Reshaping a nanobody against a Bacteroidales riboflavin kinase

The target was riboflavin kinase from a Bacteroidales bacterium, an enzyme that phosphorylates riboflavin to make FMN.

Target sequence, possibly one domain of the protein: MERISPGPINFLFIFTVAAPKGRPEEIMEKTTENQVYAGARLLAESGAVREAGRLLGHAVFVEGLVVEGNHIGRTLGYPTANLRLAGHEQIIPAQGVYVGMVKVGGHWYESMVNIGIRPTLDLEHVTIEAHLFDFNEDIYGEPISIHFLDRIRDEMRFPSLGALKDQLQKDRSESLQRLRAFNLQPKAAEEIIFLKKEGN

Starting nanobody, 119 residues: QVQLVESGGGLVQAGGSLRLSCGASGTTISSYDFGWYRQASGKQRELVASIYRDGSTNYADSVKGRFTISRDNAKNTVYLQMNSLKPEDTAVYYCKALYQVPWNSLSYWGQGTQVTVSS

The two are predicted to dock like this:
């Protein structure tokens, strides 16, 4: 993590006037971890999930339950799973379309994900919708986690199903291309760890 | 192209009843959510009743127990049965269809039908 390097710029020597009591190394380590987490949150909330993941050492992710299967999306060739967030505090990336990895049913799937605002009959709602590549199972009600690797574009509105389908095909191609750039390893079944690609 | 046409509005005495219809063309309605909205003169349009593709319904407090929304997928039509009408129910009533698709929502409005409740 280059901005929070193991050899800090001696922040303790310059700015320790309000440091809490305790051993300096433990306080500095906890303060550094808080600063890393706060920095990652800001990056992810701006849409910079790849940078946030590098800072954290693992992909930014959200978890919850699948609350709607995408029966209509099947006719477009893009069934989706809608996520209802679990009740705990989570970092929610900015609105946009992302490439990611999804865990459901004990298995990992390559995916693309939309975070957006959708009108309903009475309100607008933030939605998190995932399309799992090469996947066609009904997972309504299952626990799911969505791990964000990179942001591929801003959210767009489409005047027709044809225009939407064309863009989804482009999004899939872009997602697959970007996935080739990652060397991924699941950790403890709940995290995606970014590994350096051999032969840089 | 999806089109919605409302009918069944008119003039009615307080305490009376009307049944509004929203006929859809250009699609079948089984995958759509529908809402009835109303807009009184000088006021914002408000949702009064909704019916989802799974058949579940919701109502504004001001119409609960008096209005019933229903759908007949075979007739491609959504209805609003309005009973015990009050002068406060006077408005233009609109039907809205909502179609949720991946990464998007498509919505369609009817042109509206006037309901006038006299005291």
């Amino acid at each position: 993590m280059e901005r929070i390097s193991p050899g800090p710029i001696n922040f303790l020597f310059i700015f320790t006037v309000a440091a809490p009591k305790g051993r300096p190394e433990e306080i500095m380590e906890k303060t550094t971890e808080n600063q890393v987490y706060a920095g990652a949150r800001l990056l992810a909330e701006s849409g910079a999930v790849r940078e946030a993941g590098r800072l954290l050492g693992h992909a930014v992710f959200v978890e919850g339950l699948v609350v709607e299967g995408n029966h209509i999306g099947r006719t477009l060739g893009y069934p989706t799973a809608n996520l209802r967030l679990a009740g705990h505090e989570q970092i929610i990336p900015a609105q946009g379309v992302y490439v990611g990895m999804v865990k459901v049913g004990g298995h990992w799937y390559e995916s693309m994900v939309n975070i957006g605002i959708r009108p309903t009959l009475d309100l607008e709602h933030v939605t998190i919708e995932a399309h799992l590549f090469d996947f066609n199972e009904d997972i309504y009600g299952e626990p799911i986690s969505i791990h964000f690797l990179d942001r591929i574009r801003d959210e767009m509105r489409f005047p027709s199903l044809g225009a939407l389908k064309d863009q989804l095909q482009k999004d899939r191609s872009e997602s697959l291309q970007r996935l080739r750039a990652f060397n991924l390893q699941p950790k403890a079944a709940e995290e995606i760890i970014f590994l350096k690609k051999e032969g840089n | 192209q999806v089109q919605l046409v409302e009918s069944g509005g008119g003039l009615v005495q307080a305490g009376g009843s009307l049944r509004l219809s929203c006929g859809a063309s250009g699609t079948t309605i089984s995958s759509y959510d529908f809402g009835w909205y109303r807009q009184a003169s000088g006021k914002q349009r408000e949702l009064v009743a909704s019916i989802y593709r799974d058949g579940s319904t919701n109502y504004a407090d001001s119409v609960k127990g008096r209005f019933t929304i229903s759908r007949d997928n075979a007739k491609n039509t959504v209805y609003l049965q309005m009973n015990s009408l009050k002068p406060e129910d006077t408005a233009v009533y609109y039907c809205k269809a909502l179609y949720q698709v991946p990464w998007n929502s498509l919505s369609y409005w009817g042109q509206g039908t006037q309901v006038t409740v006299s005291s």

The site on the target comprised strand residues such as Val97, Met112 and Pro119, helical residues such as Ile72, Leu161 and Leu168, and loops carrying Leu121 and Phe158. Numbering runs sequentially along each chain, without an antibody scheme. No affinities were measured, and every structure and outcome here is a computed prediction. Each step edited the nanobody's current lead, initially the starting design, and was compared with it.

Step 1. Asn104→Leu, in CDR3, underperformed in silico by a wide margin. Asparagine had rested against target Phe158 and hydrogen-bonded to its backbone. Leucine's side chain cannot make that bond, although the variant could not be placed reliably enough to confirm the cause.

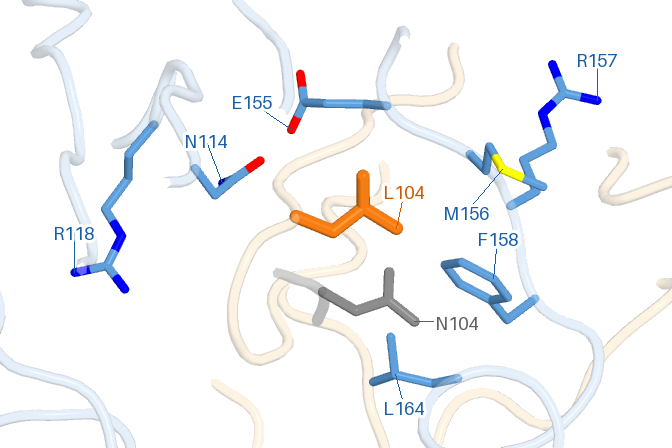
Asn104→Leu near target Arg118, Met156 and Phe158, with the old side chain gray, the new one orange and target residues blue. Only one of the repeated predictions is pictured each time, with dashes for its possible hydrogen bonds; the text counts only contacts that most of the models share.

Step 2. Asn104→Ser left the predicted performance essentially unchanged. Serine gave up the bond to target Phe158 but still touched that residue, and its own backbone bonded to target Arg118. The original bond was thus dispensable, and small size or polarity probably mattered more.

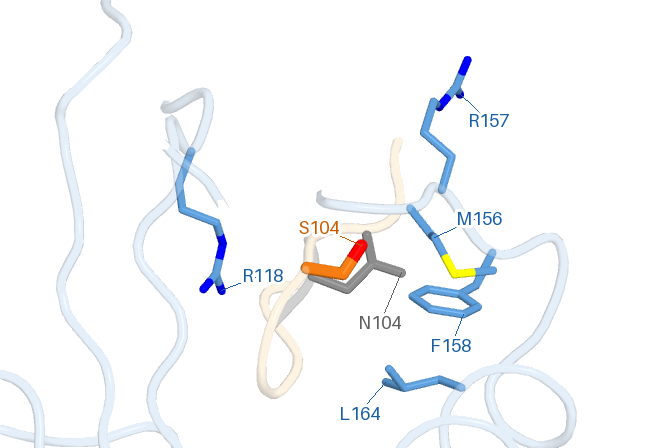
Asn104→Ser beside target Arg118 and Phe158.

Step 3. Arg53→Ser/Trp103→Phe outperformed the starting design in silico and became the current lead. In CDR2, arginine had only grazed target Glu68, and serine made no lasting contact. In CDR3, phenylalanine occupied tryptophan's largely hydrophobic pocket, keeping target Thr80, Val97, Met112 and Leu168 as neighbours, while binder Pro102 newly reached target Tyr78 and Leu168. The smaller ring may have let the loop settle better, but neither edit was tested alone.

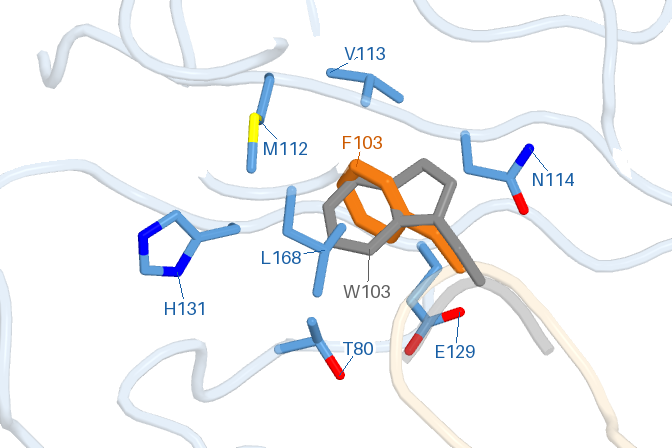
Trp103→Phe among target Thr80, Met112, His131 and Leu168.

Step 4. With Ile51→Arg, the design fared about the same in silico. Neither side chain at this CDR2 position engaged the target consistently, which probably explains why so different a residue was tolerated.

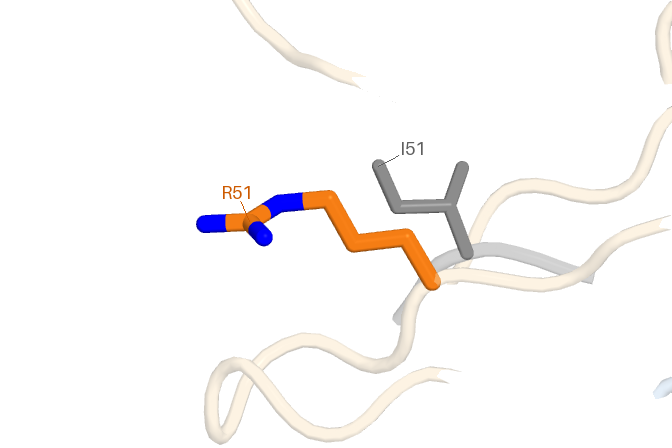
Ile51→Arg, with no target residue close enough to draw.

Step 5. Ser105→Phe roughly matched the current lead in the predictions. The ring kept this CDR3 position's contact with target Pro119 and added Arg118 and Arg157, while binder Pro102 lost target Leu168. The broader contact brought no net benefit.

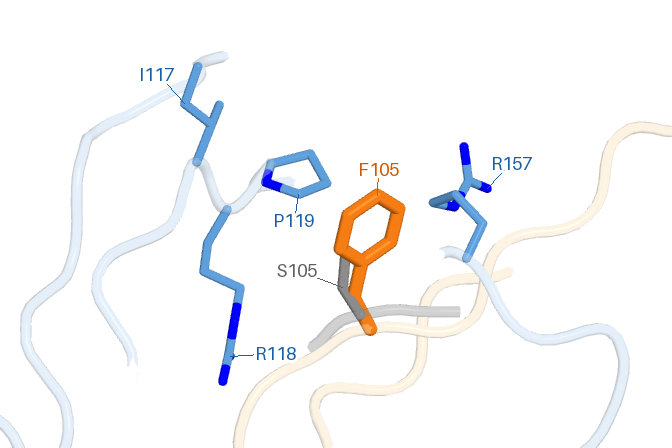
Ser105→Phe alongside target Arg118, Pro119 and Arg157.

Step 6. Leu98→Met, in CDR3, underperformed in silico. Leucine had lain against target Pro119, Thr120 and Leu121, whereas methionine missed Leu121. Binder Val101 also lost its backbone bond to target Arg118. A flexible, unbranched chain seemed to support this target loop less well.

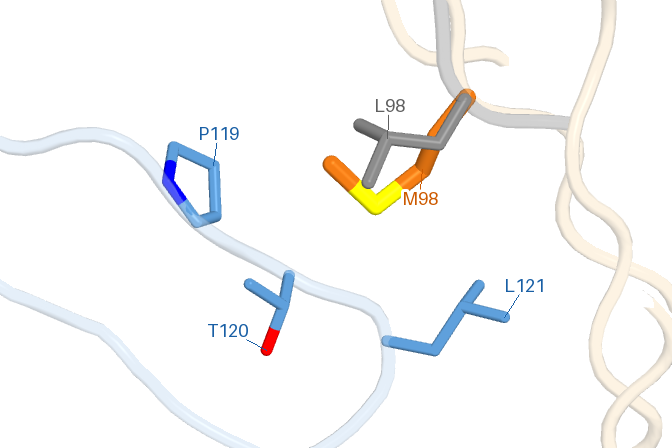
Leu98→Met against target Pro119, Thr120 and Leu121.

Step 7. Phe103→Gln produced a design that badly underperformed in silico. No dependable binding geometry emerged. The likely reason was that a polar amide was a poor substitute for a ring nestled among target Val97, Met112 and Leu168.

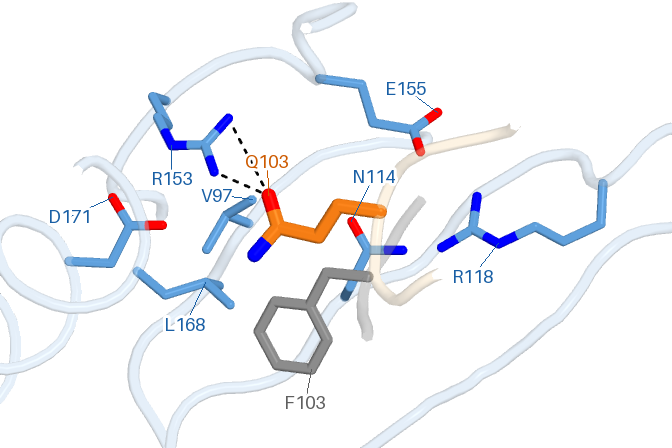
Phe103→Gln near target Val97, Asn114 and Leu168.

Step 8. Leu106→Phe outperformed the current lead in silico and was carried forward. This CDR3 residue retained target Phe158 and Leu161 and added Ser160, while binder Asn104 reached target Leu164. The broader ring plausibly covered this mostly nonpolar patch more fully.

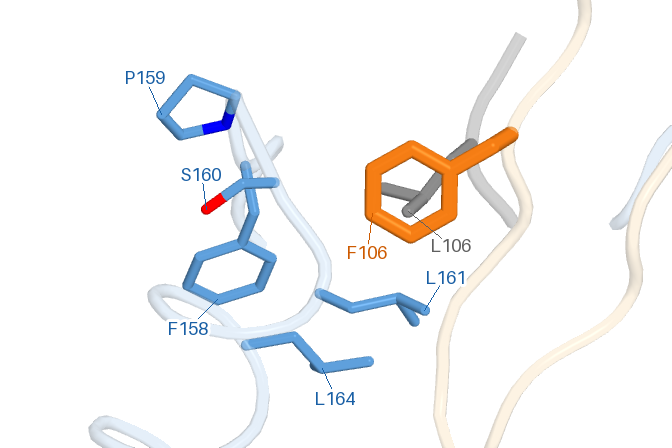
Leu106→Phe next to target Phe158, Ser160 and Leu161.

Step 9. Phe103→His/Phe106→Leu heavily underperformed in silico. The variant had no trustworthy placement on the target. Restoring Leu106 merely undid step 8, and the earlier lead had docked with that leucine, which pointed to histidine. Though aromatic, its ring was probably too polar for the pocket.

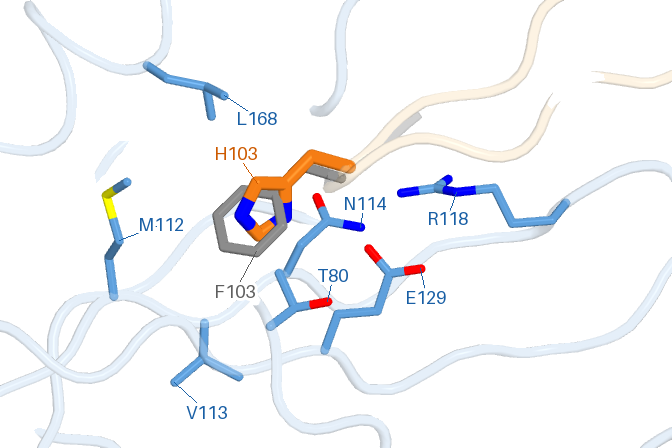
Phe103→His near target Thr80, Met112 and Leu168.

Step 10. The CDR1 edit Gly35→Leu underperformed in silico. Glycine had scarcely met target Leu121, and leucine instead pressed on target Pro119. Binder Asp33 and Tyr37 lost their hold on target Leu121, and binder Leu47 lost target Asp122, although binder Asn58 picked up Leu121. The added bulk apparently displaced the target loop from its seat.

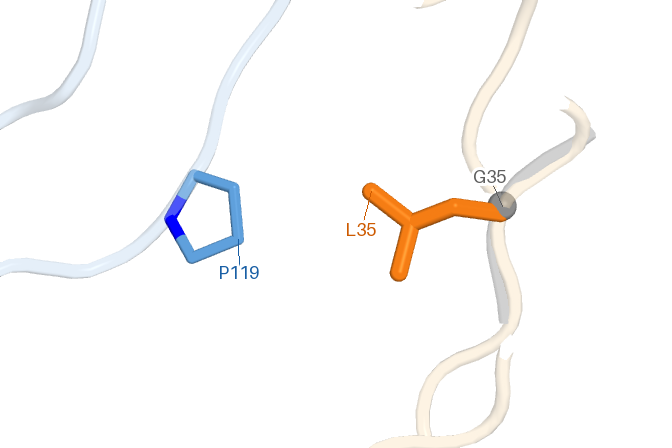
Gly35→Leu near target Pro119, with the old binder superimposed on the new pose.

Step 11. Ser105→Asp made no appreciable difference in silico. Aspartate stayed against target Pro119 and formed a salt bridge with target Arg157. Such pairs often gain little because both charges must shed water, which may have applied here.

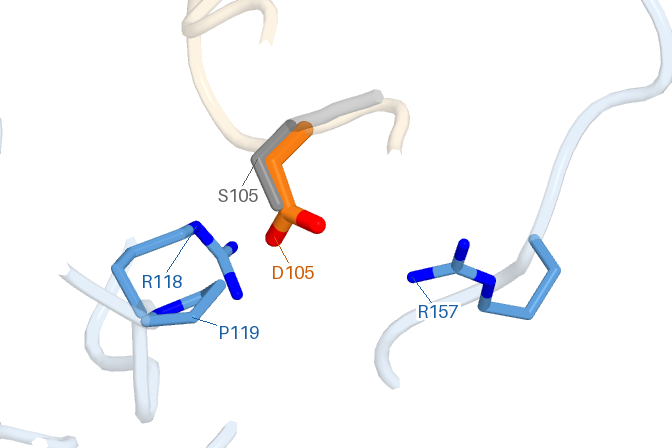
Ser105→Asp with target Pro119 and Arg157.

Step 12. Asp33→Asn/Val101→Leu underperformed the current lead in silico. Position 33 still touched target Leu121, and position 101, in CDR3, kept its backbone bond to target Asn70 and its contacts with Leu161 and Leu164. Binder Ser105 slipped off target Pro119, but the contacts offered no clear explanation, and neither edit could be singled out.

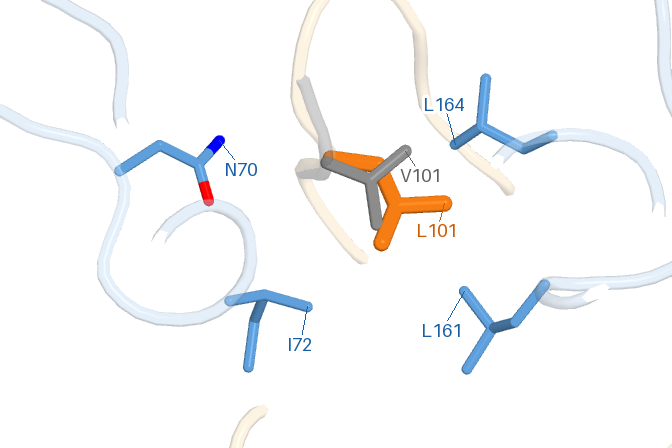
Val101→Leu among target Asn70, Ile72, Leu161 and Leu164.

Step 13. After Leu98→Ile, the computed performance stayed about level. Isoleucine preserved the contacts with target Pro119, Thr120 and Leu121, suggesting that either branched side chain fitted. Binder Ser105 again left target Pro119, this time without evident cost.

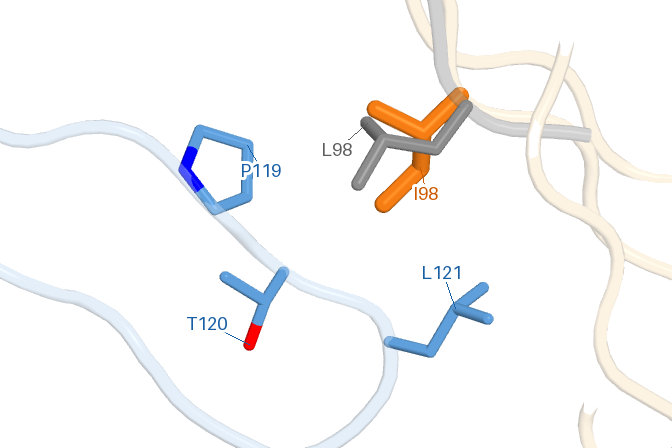
Leu98→Ile against target Pro119, Thr120 and Leu121.

Step 14. Leu98→Ser underperformed in silico. The short, polar side chain only brushed target Pro119 and Leu121, and binder Gln100 lost its hydrogen bond to the Pro119 backbone. Binder Tyr37 moved against target Leu121, but this apparently could not replace leucine's hydrophobic support.

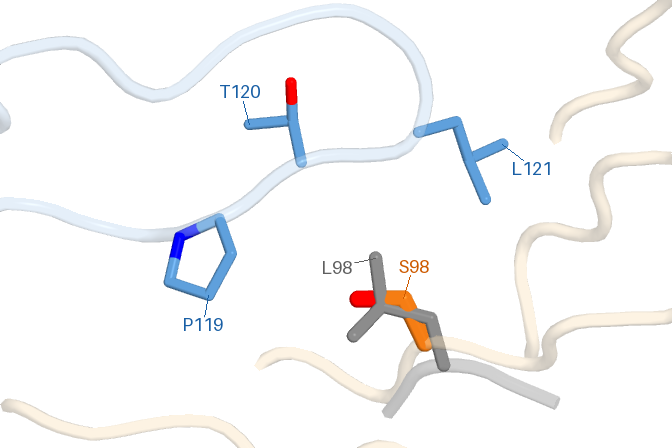
Leu98→Ser facing target Pro119, Thr120 and Leu121.

Step 15. Ser50→Asp/Ser105→Gly sharply underperformed in silico. In CDR2, aspartate largely abandoned serine's contact with target Leu121. Glycine lost target Pro119, and binder Gln100's bond to that residue vanished too. A negative charge near target Leu121 and Asp122, a floppier CDR3, or both could have been responsible.

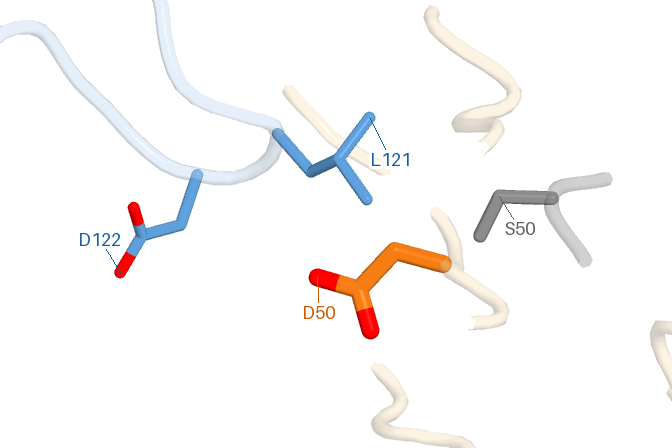
Ser50→Asp near target Leu121 and Asp122.

Step 16. Tyr99→Trp/Phe106→Tyr also underperformed in silico, and by a large margin. In CDR3, tryptophan kept target Leu161 but lost Ile72. Tyrosine at 106 left target Ser160 and Leu161 for Arg157 and a hydrogen bond to the Phe158 backbone, and binder Val101 also lost Leu161. Hydrophobic coverage seemed to have suffered, though the blame could not be divided between the edits.

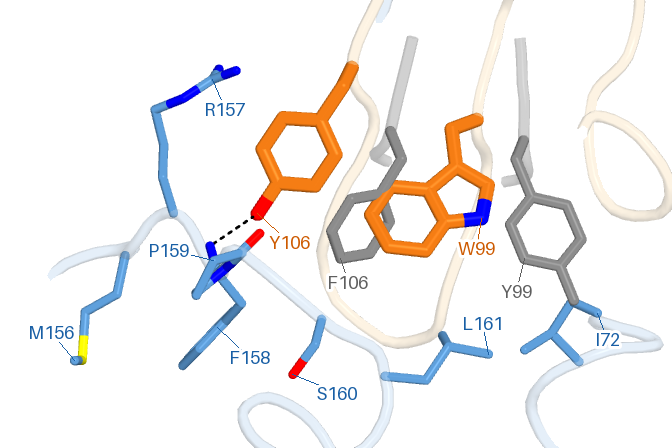
Tyr99→Trp/Phe106→Tyr around target Ile72, Arg157, Phe158 and Leu161.

Step 17. For Val101→Leu/Phe103→Asn, the result was a design that severely underperformed in silico. The model could not settle on a credible complex. Leu101 had remained docked in step 12, so the stronger suspect was asparagine, another polar residue replacing the pocket-filling ring.

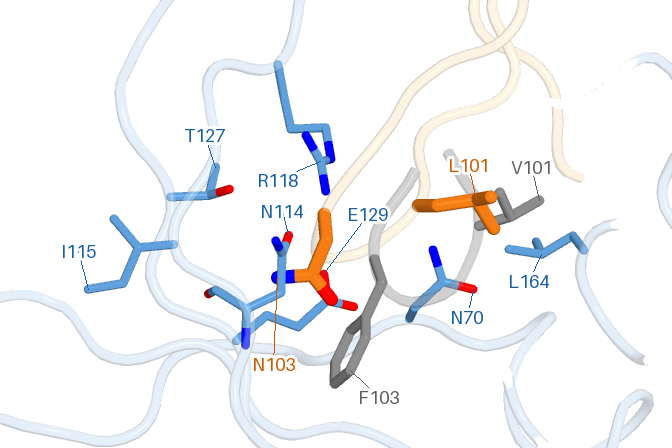
Val101→Leu/Phe103→Asn near target Asn70, Asn114, Glu129 and Leu164, with the variant superimposed on the earlier design's pose.

Step 18. Tyr99→Leu outperformed the current lead in silico and replaced it. Leucine kept tyrosine's contacts with target Ile72 and Leu161. Binder Val101 now reached Ile72 as well, although binder Asn104 lost target Leu164. A compact aliphatic side chain may have let these hydrophobic groups nest more closely.

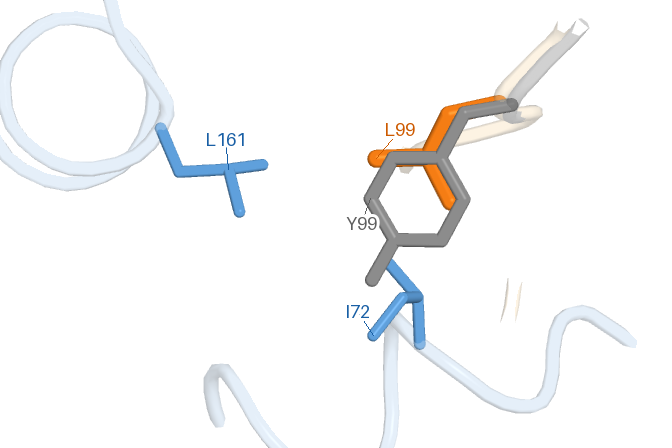
Tyr99→Leu beside target Ile72 and Leu161.

The best design overall carried Arg53→Ser/Tyr99→Leu/Trp103→Phe/Leu106→Phe. It far outperformed the start in silico, though its predicted interface was only moderately confident.

Final sequence: QVQLVESGGGLVQAGGSLRLSCGASGTTISSYDFGWYRQASGKQRELVASIYSDGSTNYADSVKGRFTISRDNAKNTVYLQMNSLKPEDTAVYYCKALLQVPFNSFSYWGQGTQVTVSS

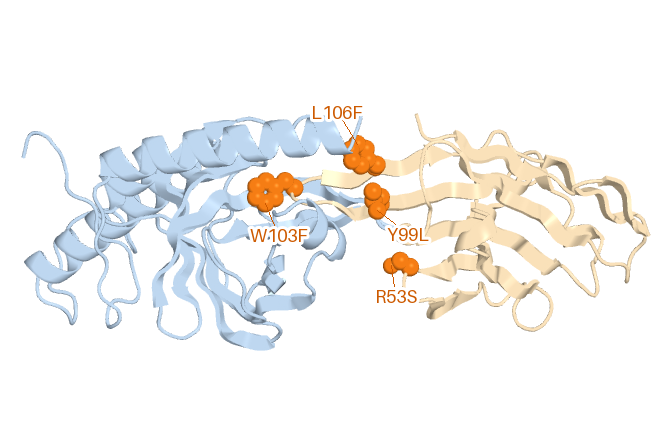
The final complex, with the target pale blue, the binder pale orange and side chains that differ from the start as orange spheres.

The predictions favored a largely hydrophobic CDR3 with a nonpolar aromatic ring at binder position 103, filling the pocket around target Val97, Met112 and Leu168. On the binder, they also favored Leu99 and Phe106 flanking target Leu161, alongside the original Val101, and leucine or isoleucine at 98 against target Pro119 to Leu121. Position 104 suited a small polar residue, while 105 accepted serine, phenylalanine or aspartate without a clear preference.

Target Leu121 appeared to need room among binder Asp33, Tyr37, Leu47 and Tyr52, with Gly35 left small. The predictions argued against polar residues at binder position 103, leucine at 104 or 35, and methionine or serine at 98. Extra contacts, even a salt bridge, did not by themselves improve predicted binding.